Improving a minibinder against the RUN1 TIR domain

The target is the TIR domain of RUN1, a disease resistance protein from the muscadine grape, Vitis rotundifolia. Its sequence is: ITYDVFLSFRGEDTRFNFTDHLYSALGRRGIRTFRDDKLRRGEAIAPELLKAIEESRSSVIVFSENYARSRWCLDELVKIMECHKDKKDPGHAVFPIFYHVDPSHVRKQEGSFGEAFAGYGENLKDKIPRWRTALTEAANLSGWPLQDGYESNQIKEITDSIFRRL

The starting binder has 64 residues in two helices, with this sequence: QEEYMRIARRVFKEASRALRRRRARRYAEGGLAGLAEIEDAFEAEMQELFGRVEREARRRLRQQ

Structure prediction before any mutation:
Amino acid sequence: ITYDVFLSFRGEDTRFNFTDHLYSALGRRGIRTFRDDKLRRGEAIAPELLKAIEESRSSVIVFSENYARSRWCLDELVKIMECHKDKKDPGHAVFPIFYHVDPSHVRKQEGSFGEAFAGYGENLKDKIPRWRTALTEAANLSGWPLQDGYESNQIKEITDSIFRRL
Amino acid sequence: QEEYMRIARRVFKEASRALRRRRARRYAEGGLAGLAEIEDAFEAEMQELFGRVEREARRRLRQQ
Repeated sequence: ITYDVFLSFRGEDTRFNFTDHLYSALGRRGIRTFRDDKLRRGEAIAPELLKAIEESRSSVIVFSENYARSRWCLDELVKIMECHKDKKDPGHAVFPIFYHVDPSHVRKQEGSFGEAFAGYGENLKDKIPRWRTALTEAANLSGWPLQDGYESNQIKEITDSIFRRL
Repeated sequence: QEEYMRIARRVFKEASRALRRRRARRYAEGGLAGLAEIEDAFEAEMQELFGRVEREARRRLRQQ
């Protein structure tokens, strides 16, 4: 196990705000966190990214407005949910955060999460059912809907909860 | 660290404005075909932008 947490996020939405602060807070608690916003090129997820997920005790998923517009985020999510469902001991824990998005929109692929799929063409059509399933499964897990309130308090609550479970 | 993050967030807002406008125009102009390629291109540009934002934020922090 190389990491305690793998962060899945859409860099456009959160790289220099929520995710930056969460990464820093996790680090201050000694939680080894993978944050790599550089591994997205070409037609397939880099093998290094898949290995990082497998070598993590858990994943934190920051669902945000443009998350589903990145096929790379969706491919990450599928891998994360596969690791979560594996019979390994300990299993891969998953912590969804709904950052200014309605959890029901993630679960049902509505709003921005529905609109994202309108743009995927024939060459990606075969992936859509697995992407939708992964979104629904992740949104059915216990997580943090963050619509209002003070982000610093929310980040502290999230990091404390993650620390206790790891 | 806190000052760096405040500067980086501001630099990112400033630097990403044109890219976000280009994406919005592409969505308004195009049909559904090819939108995934548009998102891939913008994601690649955004990743390059992250590096520039970090370098500029560090530069501004040193000038204080």

The site on the target combines an aromatic loop residue, Phe16, with acidic Glu12, several arginines (Arg10, Arg15, Arg69 and Arg71), and a patch around Gly119 and Tyr120. Both binder helices meet Phe16, and the second also offers acidic side chains to the arginines.

All structures and binding outcomes here are computer predictions, not measurements. Each design edits the best binder so far, called the reference, and is ranked against it.

The first design changes arginine 23 to isoleucine and alanine 36 to glutamate, and it ranks lower. In the reference, binder Arg23 forms a salt bridge with target Glu12, while binder Ala36 lies against target Gly119 and Tyr120. The variant cannot be placed reliably, so a lost charge pair and crowding around the former alanine are only possible explanations.

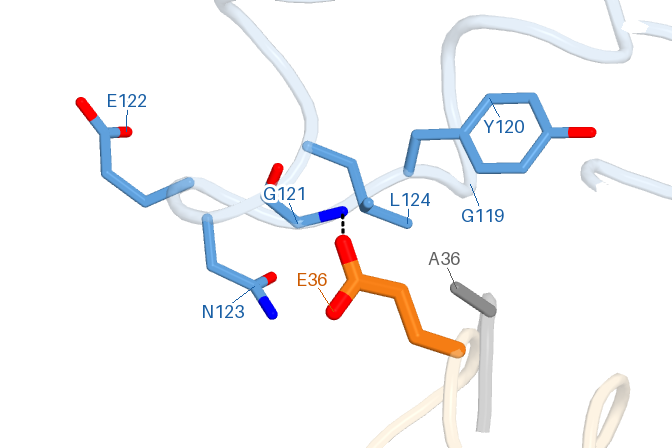
Alanine 36 to glutamate near target Gly119 and Tyr120, with the old side chain gray, the new one orange and target residues blue. The close-ups each come from a single predicted structure, whose polar contacts are dashed; the text counts only contacts that most of the models share.

Changing glutamate 39 to glutamine and glutamate 54 to tyrosine also lowers the rank. The original glutamates pair with target Arg10 and Arg15, respectively. The new contacts are uncertain, but neither replacement has the charge to sustain a salt bridge.

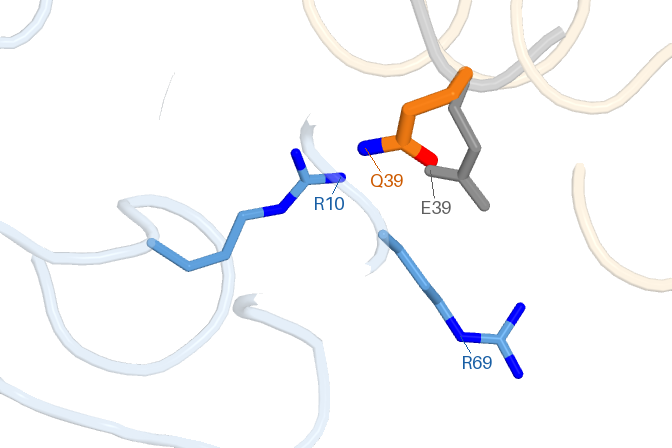
Glutamate 39 to glutamine, overlaid on the reference pose beside target Arg10 and Arg69.

With aspartate 40 to glycine and glutamate 54 to tyrosine, the design again ranks lower, and its position on the target is unresolved. Binder Asp40 normally pairs with target Arg71. Glycine removes that charge and may loosen the helix, though its effect cannot be separated from the loss of binder Glu54.

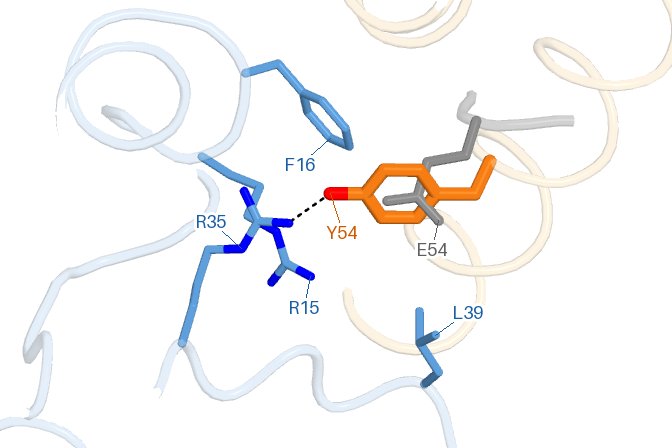
Glutamate 54 to tyrosine, with target Arg15, Phe16 and Arg35.

Next come glutamate 39 to aspartate and glutamate 43 to aspartate, which leave the rank about the same. Binder position 39 switches its salt bridge from target Arg10 to Arg69. Binder Asp43 still pairs with target Arg10, but loses the hydrogen bond to Ser70 and the contact with Trp72. Charge may matter more than reach here. The reference stays as it is.

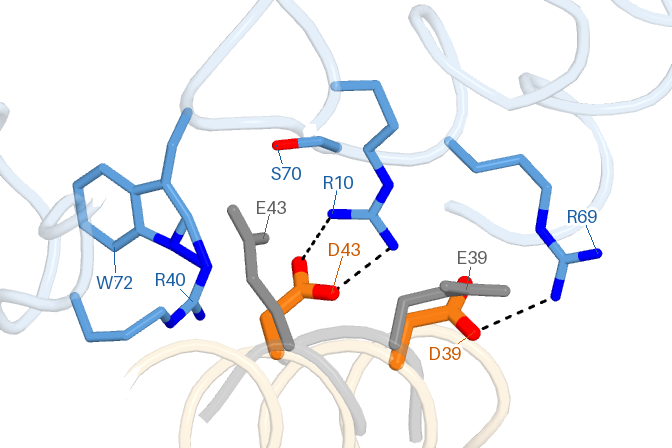
Glutamate 39 to aspartate and glutamate 43 to aspartate, among target Arg10, Arg69, Ser70 and Trp72.

Pairing glutamate 43 to aspartate with glutamate 54 to phenylalanine ranks lower. No dependable pose emerges. Since the previous design tolerates aspartate at 43, suspicion falls on position 54, where a phenyl ring cannot replace the salt bridge to target Arg15.

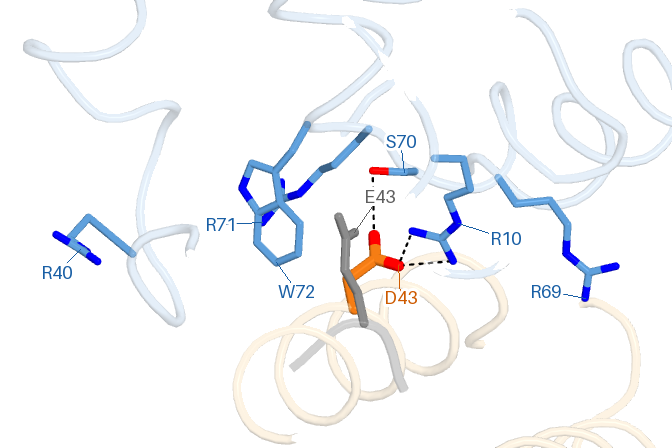
Glutamate 43 to aspartate, beside target Arg10, Ser70 and Trp72.

A design with glutamate 39 to glutamine and glutamate 54 to tryptophan ranks lower too. Its placement is uncertain, but it gives up the acids that face target Arg10 and Arg15, and a large ring at a position near target Phe16 apparently does not compensate.

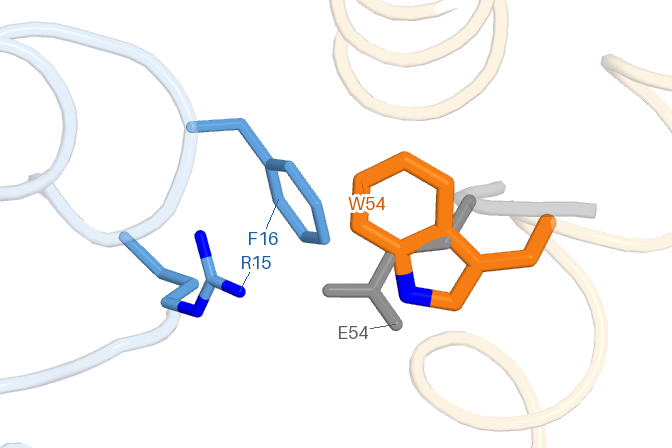
Glutamate 54 to tryptophan, next to target Arg15 and Phe16.

The next design combines alanine 8 to tyrosine, arginine 9 to asparagine, phenylalanine 12 to tryptophan and glutamate 37 to aspartate. It ranks far lower. In the reference, binder Ala8 and Phe12 rest against target Phe16, binder Arg9 meets target Asn17, and binder Glu37 has no lasting contact. Larger rings might overcrowd the space around Phe16, but without a trustworthy pose no single edit can be blamed.

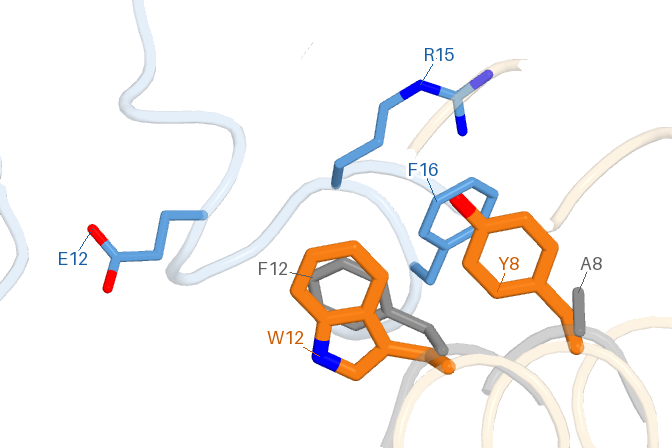
Alanine 8 to tyrosine and phenylalanine 12 to tryptophan, overlaid on the reference pose near target Glu12, Arg15 and Phe16.

Changing phenylalanine 12 to tyrosine and tyrosine 27 to leucine gives a design that ranks far higher. Binder Tyr12 keeps the ring contact with target Phe16 and adds a hydrogen bond to the backbone of target Glu12. Binder Leu27 gives up a hydrogen bond to target Arg69 and finds no regular partner, while binder Arg23 now lies near that same arginine. The added hydroxyl at 12 is the likeliest benefit, since it anchors the ring with little extra bulk, but the edits are not tested apart. Both enter the new reference.

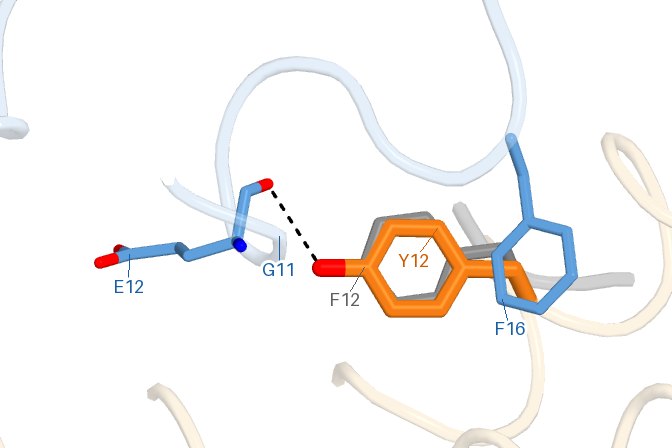
Phenylalanine 12 to tyrosine, with target Gly11, Glu12 and Phe16.

Together, arginine 9 to lysine, arginine 23 to lysine, glutamate 43 to proline and glutamate 54 to glycine rank far lower. The lysines preserve charge, but the other edits remove acids that now pair with target Arg10 and Arg40 (from position 43) and target Arg15, Arg35 and Lys38 (from 54). Proline and glycine also tend to destabilize helices. Either effect could contribute, and the variant has no reliable pose to distinguish them.

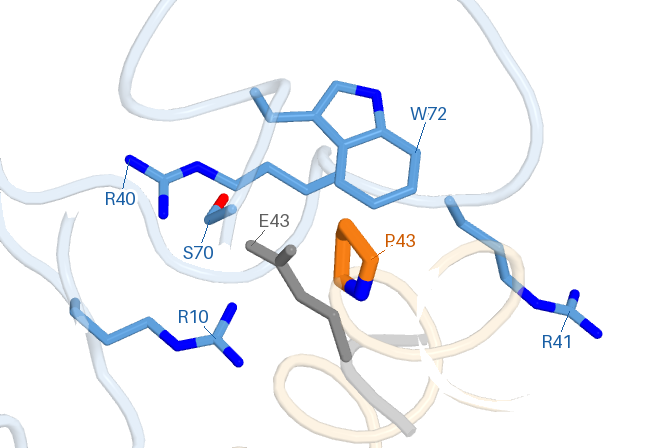
Glutamate 43 to proline, overlaid on the reference pose among target Arg10, Arg40, Ser70 and Trp72.

Glutamate 43 to proline with phenylalanine 50 to leucine likewise ranks far lower. The ring of binder Phe50 ordinarily covers target Gly11, Arg15, Phe16 and Asp37. Leucine may fill that space less well, on top of any damage from proline, although the new arrangement is unresolved.

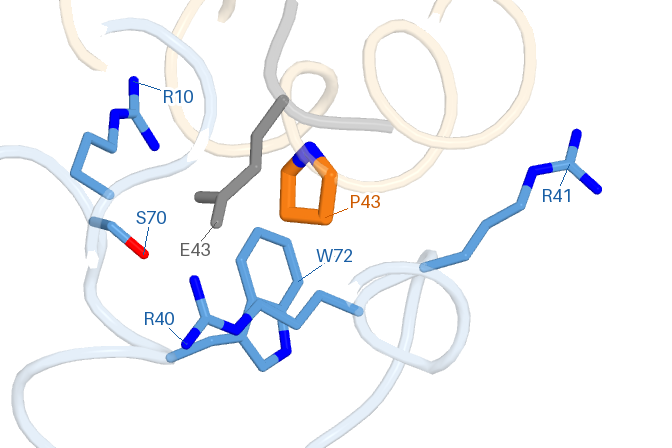
Glutamate 43 to proline, superimposed on the reference pose near target Arg10, Arg40 and Trp72.

Another design changes arginine 9 to glutamate, arginine 20 to lysine, leucine 35 to phenylalanine and methionine 46 to phenylalanine. It ranks higher. Where binder Leu35 touches only target Gly119, phenylalanine also reaches target Arg69 and Tyr120. Binder Glu9 settles against target Phe16 and Asn17, which the arginine only grazes in the reference. Binder Phe46 keeps the contact with target Glu12, whereas binder Lys20 loses the salt bridge and hydrogen bond to it. Broader packing plausibly outweighs that loss, but the credit belongs to the set, and all four edits are carried forward.

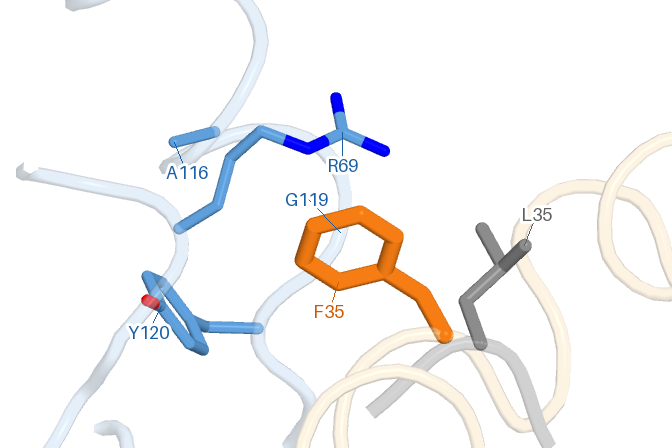
Leucine 35 to phenylalanine, beside target Arg69, Gly119 and Tyr120.

The rank is essentially unchanged by glutamate 9 to glutamine and glutamate 43 to aspartate. Binder Gln9 still lies against target Phe16 and Asn17, suggesting that this contact needs no charge. Binder Asp43 holds its salt bridge to target Arg10 while letting go of Arg40, Ser70 and Trp72. Neither edit is kept.

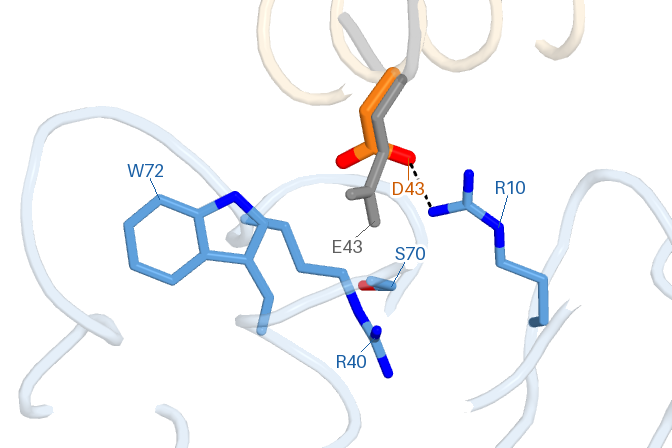
Glutamate 43 to aspartate, with target Arg10, Arg40, Ser70 and Trp72.

With phenylalanine 35 to asparagine and phenylalanine 50 to isoleucine, the design ranks lower. Binder Asn35 reaches only target Gly119. Binder Ile50 keeps target Phe16 and picks up Asp37, but loses Gly11, Glu12 and Arg15. Both edits remove a broad, flat ring, so reduced packing is a reasonable explanation.

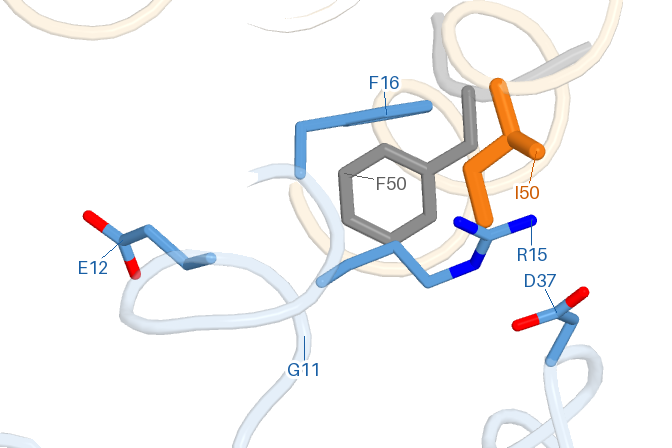
Phenylalanine 50 to isoleucine, among target Gly11, Glu12, Arg15, Phe16 and Asp37.

Changing glycine 30 to histidine and glutamine 47 to lysine moves the rank higher. The contacts do not explain why: binder position 30 has no consistent partner before or after, and position 47 merely trades a glancing approach to target Asp37 and Lys38 for one to Leu39. Replacing glycine might steady the first helix. This design becomes the reference.

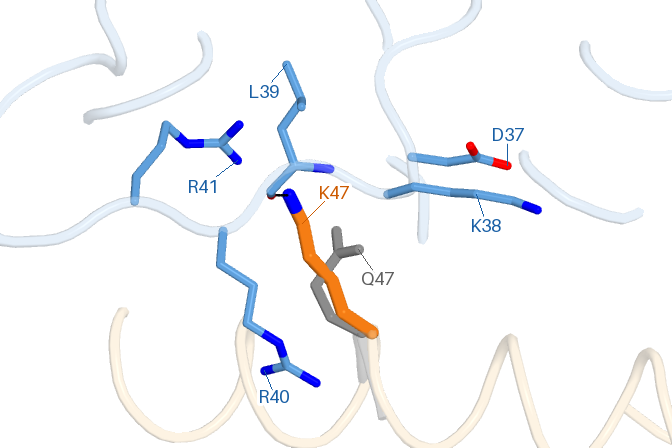
Glutamine 47 to lysine, near target Asp37, Lys38 and Leu39.

Alanine 8 to methionine with glutamate 54 to tyrosine ranks lower. Both new side chains touch target Phe16, and binder Tyr54 forms hydrogen bonds to target Arg15 and Asp37 in place of the salt bridge to Arg15. Those bonds may be a poor exchange for a charge pair, or methionine may be too bulky at position 8.

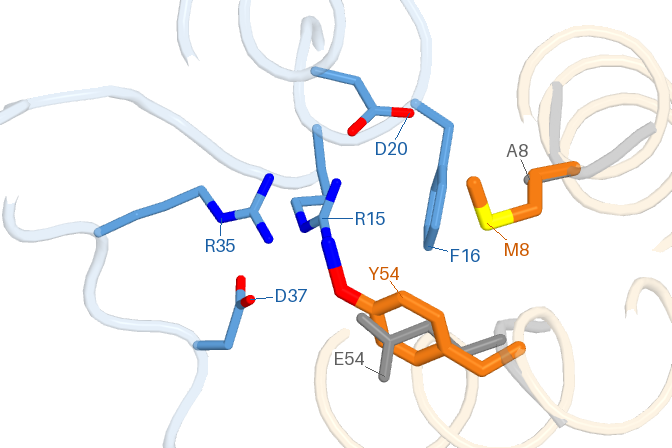
Alanine 8 to methionine and glutamate 54 to tyrosine, around target Arg15, Phe16 and Asp37.

A design with lysine 47 to glutamate and phenylalanine 50 to tyrosine ranks about level with the reference. Binder Glu47 meets target Lys38 and Arg40 and hydrogen-bonds to the backbone of Leu39. Binder Tyr50 retains most of the ring's packing and bonds to the backbone of target Glu12, while binder Leu32 loses touch with target Ala118. New hydrogen bonds need not bring a gain, perhaps because polar groups must shed water to form them. The reference stands.

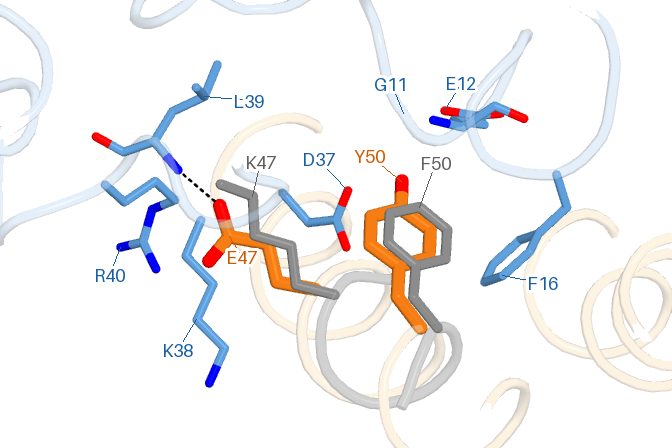
Lysine 47 to glutamate and phenylalanine 50 to tyrosine, with target Glu12, Phe16, Lys38, Leu39 and Arg40.

The best design overall therefore carries Glu9, Tyr12, Lys20, Leu27, His30, Phe35, Phe46 and Lys47. It ranks far higher than the start, and its interface is predicted with confidence. Its sequence is: QEEYMRIAERVYKEASRALKRRRARRLAEHGLAGFAEIEDAFEAEFKELFGRVEREARRRLRQQ

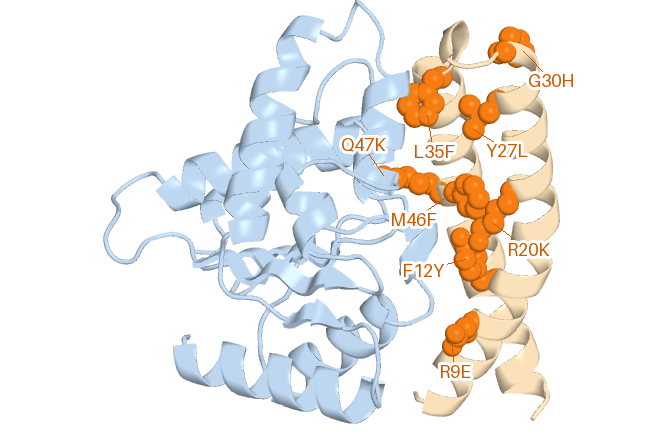
The whole final complex, with the target pale blue, the binder pale orange and side chains that differ from the start as orange spheres.

The predictions favor a binder that surrounds target Phe16 with small Ala8, aromatic Tyr12, Val53 and a ring at position 50, either phenylalanine or tyrosine. Binder Tyr12 also bonds to the backbone of target Glu12, a residue met by binder Arg23 and Phe46 as well. Binder Phe35 suits the patch formed by target Arg69, Gly119 and Tyr120. Along the second helix, the predictions favor acids at 39, 40, 43 and 54 to face the target's arginines, with aspartate tolerated at 39 and 43.

Because the edits come in groups, advice about single positions remains an inference. Every design that replaces binder Glu54 ranks lower, so that acid looks worth keeping. The predictions also argue against extra bulk at 8, smaller nonaromatic side chains at 35 and 50, and proline or glycine in place of the second helix's acids.